# Fitting a helical minibinder to a decarboxylase

The target is 2-oxo-4-hydroxy-4-carboxy-5-ureidoimidazoline decarboxylase from Alphaproteobacteria, and the starting design is a 77-residue minibinder. All structures and outcomes here are computed, not measured.

Target sequence: MKIETINNLSVVNFINTFKNIFEKTEFIAVLSEKKRPFNNKKNLIDTFMFQFDNFKHEEKINIIKNHPDLGNKLKINNNLTEMSKKEQKNAGLDNCTEEEYLLFSKMNNEFKLKFDIPFIFAVKGANKTEIINEFKRRSNNDDKKKEFEESMRQVKKIAFFRLDEIIDE

Starting design: SELEELRDAIEKAKASIDDMSWAEMMEAFRQLREAIARIEEALEEEGDEEELEELEELYLEVLELFYDAYQRRRENQ

The binder meets the target with its second and third helices. Binder M26, F29, F66 and Y70 gather around target F27, while binder W22 lies against target F55, E59 and N62. Further along, binder Y59, L60 and L63 cover target V12, V11 and I15, respectively. Binder R33 and E64 form salt bridges with target E26 and K34.

Each mutant is compared with the template, the best design up to that point.

## F29I

Binder F29, in helix 2, rests against target E26, F27 and V30. Is binding lost with F29I?

Result: Yes, predicted binding declines. Isoleucine only grazes target F27, and binder L63 loses target I15. The shorter, branched side chain probably cannot span the surface the ring covers.

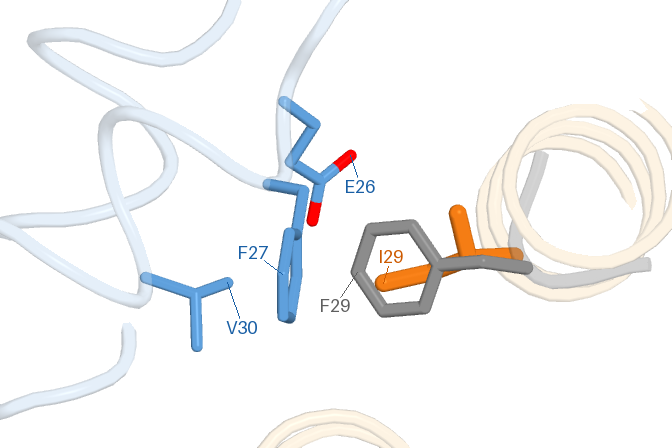
F29I beside target E26, F27 and V30, with the old side chain gray, the new one orange and target residues blue. Here and below, any dashes link polar atoms that lie close in one sampled model; the description keeps to bonds found in a majority of the models.

## M26E and F66V

Binder M26 and F66 reach target F27 from different helices. How would binding shift with M26E and F66V?

Result: It would likely weaken sharply. The prediction finds no reliable arrangement for the complex, so new contacts cannot be read. Adding charge and removing bulk beside a hydrophobic ring could both be costly.

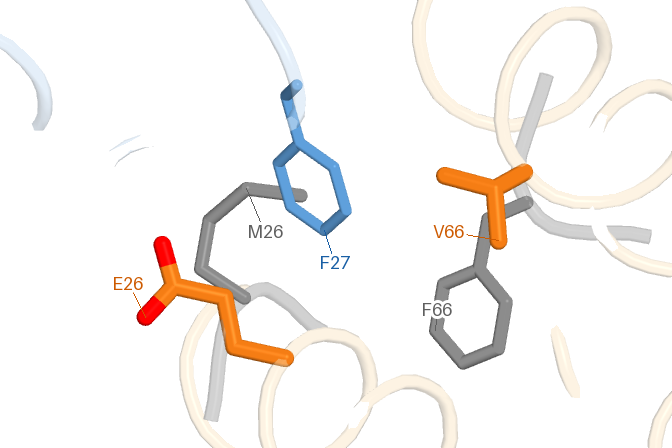
M26E and F66V with target F27.

## M26L

Binder M26 touches target F27. Would the M26L mutant bind better or worse than the template?

Result: Better, by prediction. Leucine keeps target F27 and adds E59, while binder W22 trades target F55 and N62 for K56. Leucine is similarly greasy but less flexible, which may help it settle. This mutant becomes the template.

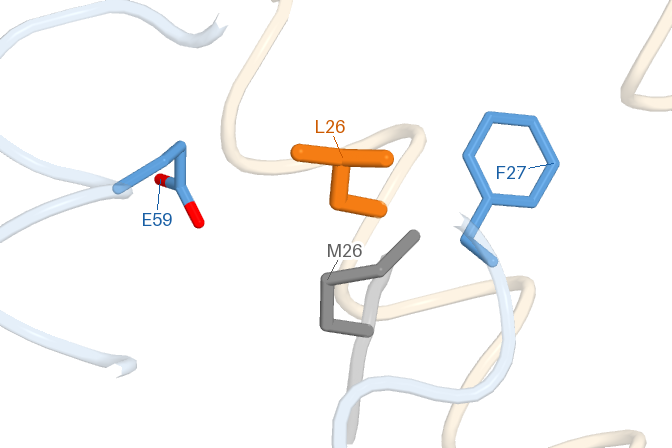
M26L with target F27 and E59.

## R33I

Binder R33 forms a salt bridge with target E26 but sits near the positive target K19. Is binding lost with R33I?

Result: No, predicted binding is about the same. Isoleucine just brushes target K19, and binder R30 now meets target K24 and E26. Relief from repulsion may offset the lost salt bridge. The template keeps R33.

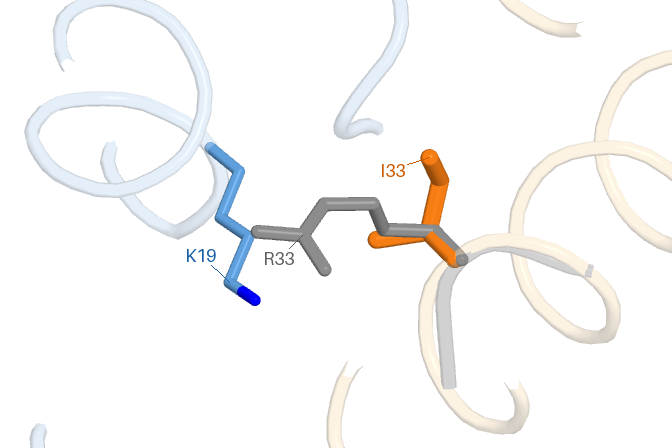
R33I near target K19, with the old binder laid onto the new pose.

## R33E and F66M

Binder R33 pairs with target E26, and binder F66 leans on target F27. How would binding shift with R33E and F66M?

Result: It would probably weaken a great deal. The new glutamate puts negative charge beside target E26, turning attraction into likely repulsion. Methionine still reaches target F27 but lacks a flat ring face. Either change could be responsible.

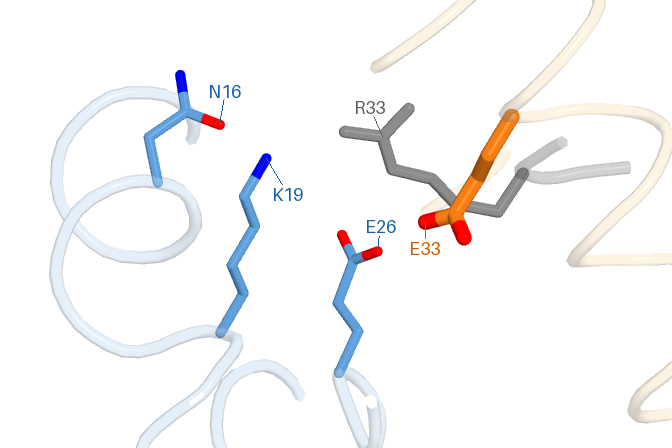
R33E with target N16, K19 and E26.

## L60F and F66I

In helix 3, binder L60 covers target V11 and V12, and binder F66 touches target F27. Would the mutant with L60F and F66I bind better or worse?

Result: Far worse, in the model. F60 keeps target V11 but not V12, while I66 still meets target F27. Both positions remain hydrophobic, so shape is the likelier problem.

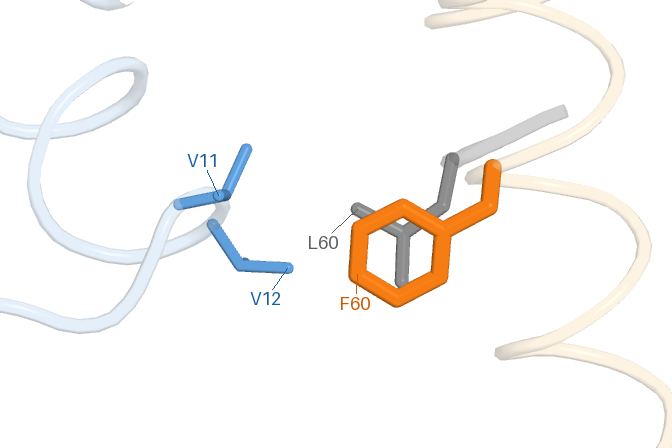
L60F with target V11 and V12.

## R33K and Y70I

Binder R33 pairs with target E26, and binder Y70 lies across target F27 and L31. Is binding lost with R33K and Y70I?

Result: Yes, predicted binding falls steeply. Lysine retains the salt bridge and isoleucine touches both of the tyrosine's partners, so these contacts don't explain the drop. Losing the broad ring may matter, but that change is not tested alone.

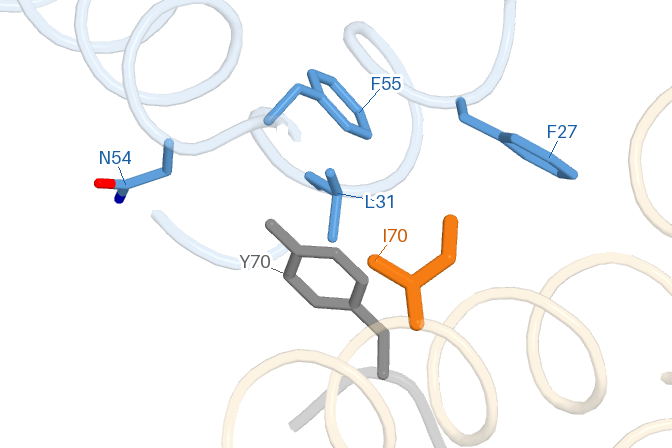
Y70I with target F27, L31, N54 and F55.

## R30E and R33M

Binder R30 has no lasting partner on the target, while binder R33 pairs with target E26. How would binding shift with R30E and R33M?

Result: It would likely weaken greatly. E30 hydrogen-bonds to the backbone of target E26 but brings like charges together. M33 touches that glutamate without a salt bridge, and binder Y59 loses its hydrogen bond to it. The binder may now be too negative here.

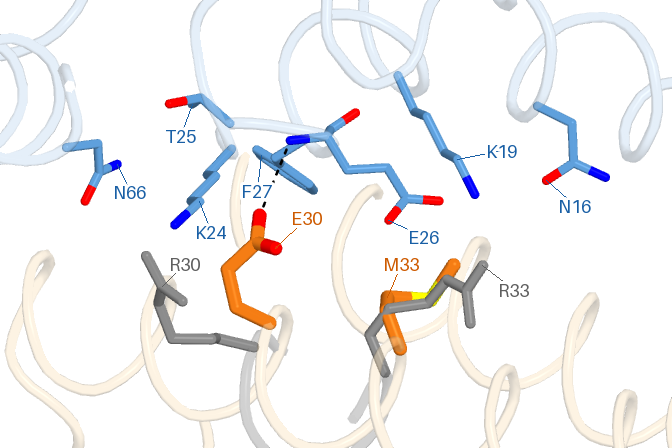
R30E and R33M amid target residues including K19, K24, T25 and E26.

## W22F and M25F

Binder W22 now touches target K56 and E59, and binder M25 makes no consistent contact. Would the mutant with W22F and M25F bind better or worse?

Result: Better, by prediction. F22 nestles among target F55, E59, N62 and I63. F25 joins the cluster around target F27, while binder L26 moves over to target T25. A more compact ring at 22 and an extra ring at 25 may both improve the fit. The pair enters the template.

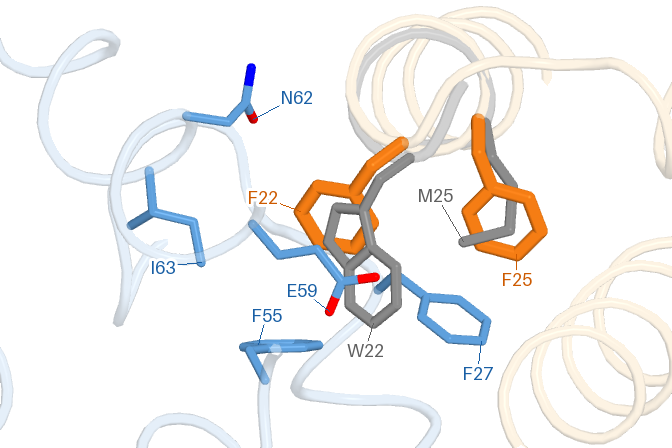
W22F and M25F with target F27, F55, E59, N62 and I63, the old binder laid onto the new pose.

## R33Y and Y67D

Binder R33 lies against target K19 and E26, and binder Y67 against target L31 and K34. Is binding lost with R33Y and Y67D?

Result: Yes, modelled binding declines. Y33 touches target I15 and hydrogen-bonds to N16. D67 forms a salt bridge with target K34 but gives up L31. The new polar contacts apparently do not repay what is lost.

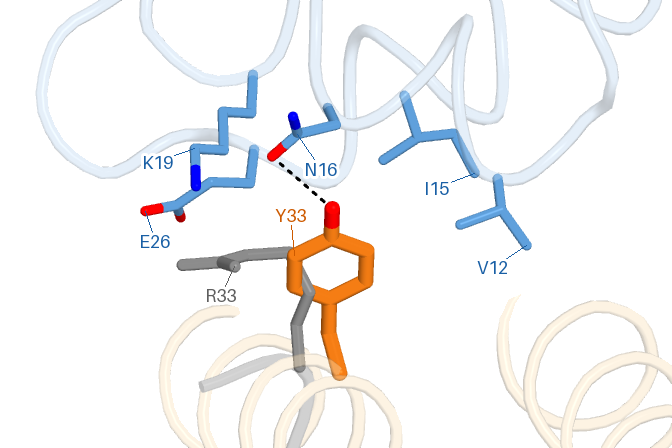
R33Y with target V12, I15, N16, K19 and E26.

## L26W and Y67M

Binder L26 touches target T25, and binder Y67 covers target L31 and K34. How would binding shift with L26W and Y67M?

Result: It would probably weaken sharply. Tryptophan adds target F27 and F55, and methionine adds V30, yet binder F22 loses target I63. The bulky tryptophan may crowd its neighbor, or the tyrosine ring may be missed. Touching more residues does not guarantee a better fit.

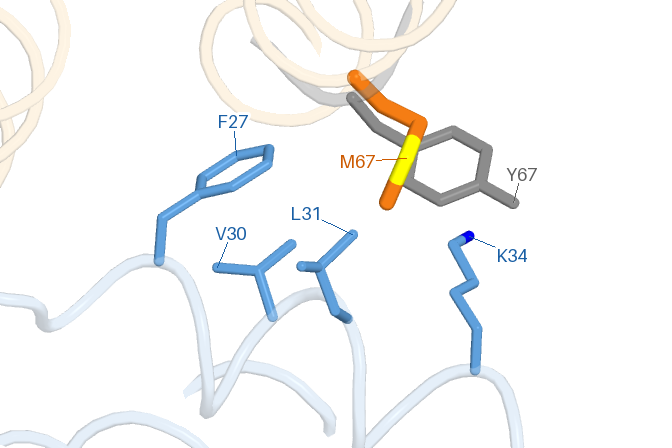
Y67M with target F27, V30, L31 and K34.

## F25W and F66Q

Binder F25 and F66 both contact target F27. Would the mutant with F25W and F66Q bind better or worse?

Result: Much worse, in the prediction. Both replacements still reach target F27, but binder F29 comes away from target E26, F27 and V30. A larger ring, a polar amide or both seem to disturb the hydrophobic cluster.

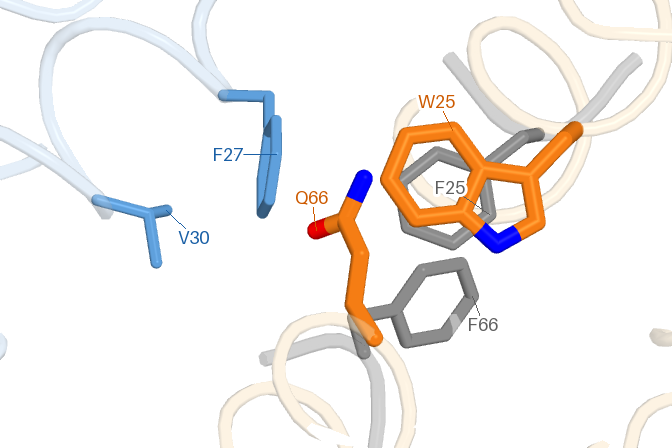
F25W and F66Q with target F27 and V30.

## F25V and Y67Q

Binder F25 meets target F27, and binder Y67 meets target L31 and K34. Is binding lost with F25V and Y67Q?

Result: Yes, computed binding drops heavily. Valine makes no stable contact, and glutamine trades target L31 for V30. Binder F22 also slips off target F55, N62 and I63. Removing both rings probably loosens the fit beyond their own positions.

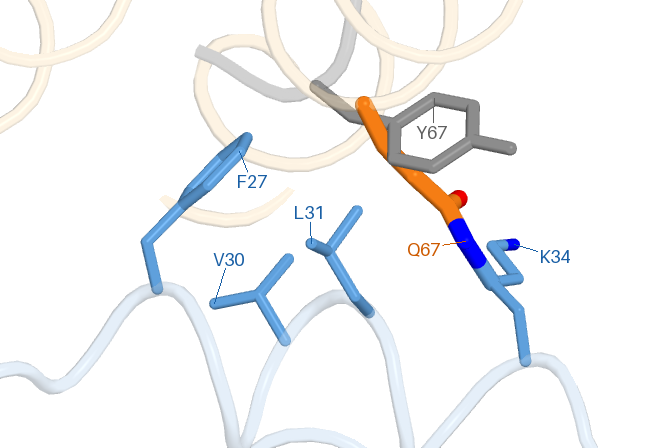
Y67Q with target F27, V30, L31 and K34.

## F22L and F29L

Binder F22 sits among target F55, E59, N62 and I63, and binder F29 spans target E26, F27 and V30. How would binding shift with F22L and F29L?

Result: It would likely weaken a great deal. L22 keeps only target F55 and E59, and L29 only target F27. As with F29I, an aliphatic side chain seems to cover too little.

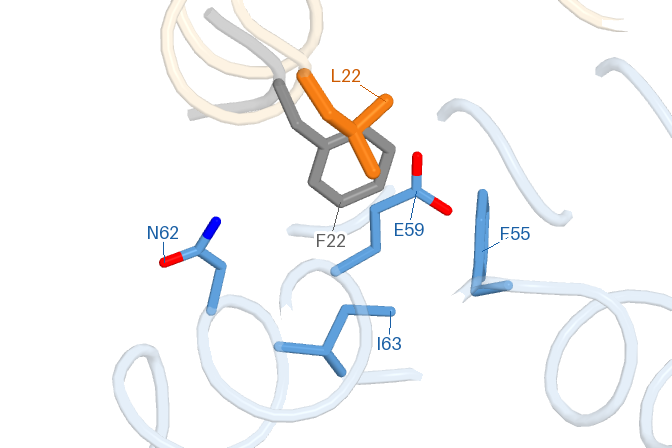
F22L with target F55, E59, N62 and I63.

## Y67G

Binder Y67 rests on target L31 and K34. Would the Y67G mutant bind better or worse?

Result: Worse, by prediction. Glycine only skims target F27 and K34, leaving L31 without this partner. The lone change suggests that the tyrosine contributes, though glycine may also destabilize the helix. The drop is smaller than for the pairs containing Y67M or Y67Q, hinting that their other changes cost something too.

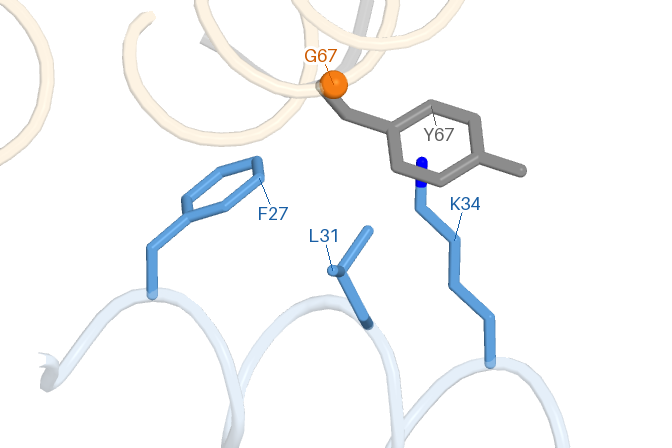
Y67G with target F27, L31 and K34.

## F25A and L63I

Binder F25 touches target F27, and binder L63 touches target I15. Is binding lost with F25A and L63I?

Result: Yes, predicted binding declines. I63 keeps target I15 and adds V30, but alanine has no regular partner. Binder F22 loses target N62 and I63, as it does in the F25V mutant, so the ring at 25 may help hold it in place.

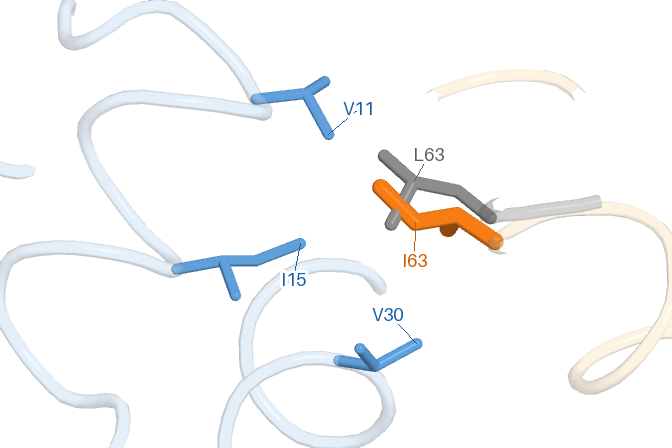
L63I with target V11, I15 and V30.

## R30H and R33I

Binder R30 touches target E26, while binder R33 pairs with that glutamate and lies against the like-charged target K19. How would binding shift with R30H and R33I?

Result: It would probably strengthen. H30 rests against target K24 and E26 and hydrogen-bonds to the latter. I33 also touches target E26, and binder Y59 gains target I15 and N16. Histidine may satisfy the glutamate while isoleucine removes the repulsion with K19. R33I alone is neutral on an earlier template, so the gain may need both. The pair is carried forward.

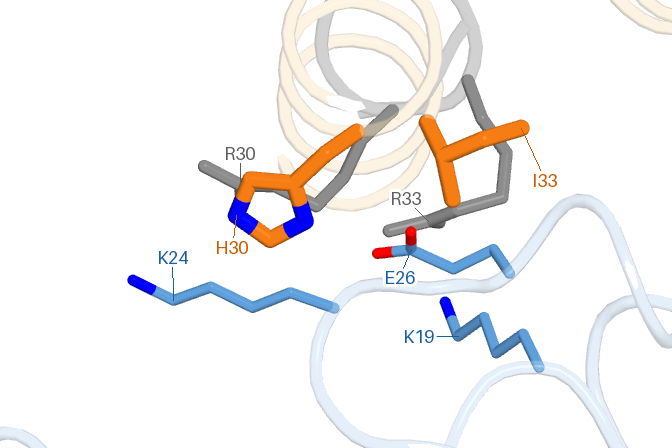
R30H and R33I with target K19, K24 and E26.

## What the target wants

The best design overall carries W22F, M25F, M26L, R30H and R33I, all in helix 2. It has a confidently modelled interface and is predicted to bind far better than the start.

Final design: SELEELRDAIEKAKASIDDMSFAEFLEAFHQLIEAIARIEEALEEEGDEEELEELEELYLEVLELFYDAYQRRRENQ

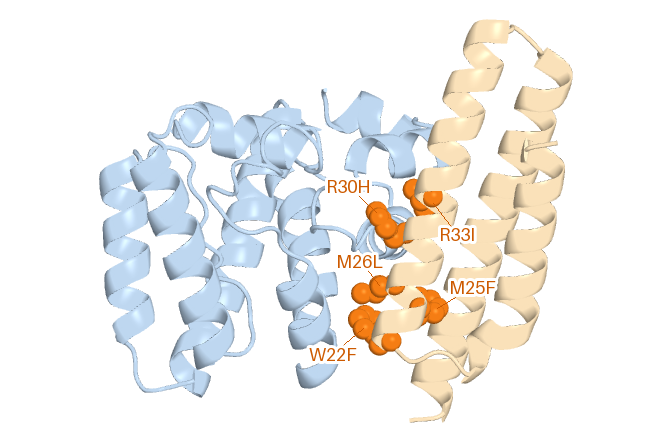
The final complex, with the target pale blue, the binder pale orange and side chains that differ from the start as orange spheres.

Above all, the predictions favor aromatic rings around target F27, supplied by binder F25, F29, F66 and Y70. Binder F22 extends this surface to target F55 and I63, and binder Y67 covers target V30, L31 and K34. Single changes support the rings at 29 and 67, while evidence for the others comes from paired changes. Leucine is favored at binder position 26, and binder Y59, L60 and L63 cover the patch formed by target V11, V12 and I15.

Near target E26, which has K19 and K24 close by, the predictions favor a hydrogen-bonding histidine at binder position 30 together with an uncharged isoleucine at 33. The salt bridge from position 33 appears dispensable.

The predictions argue against shrinking the rings or making them polar, and against new glutamates at binder positions 26, 30 and 33. Extra bulk is no safer, since mutants with tryptophan at 25 or 26, or phenylalanine at 60, all fare poorly, though each also loses a ring elsewhere.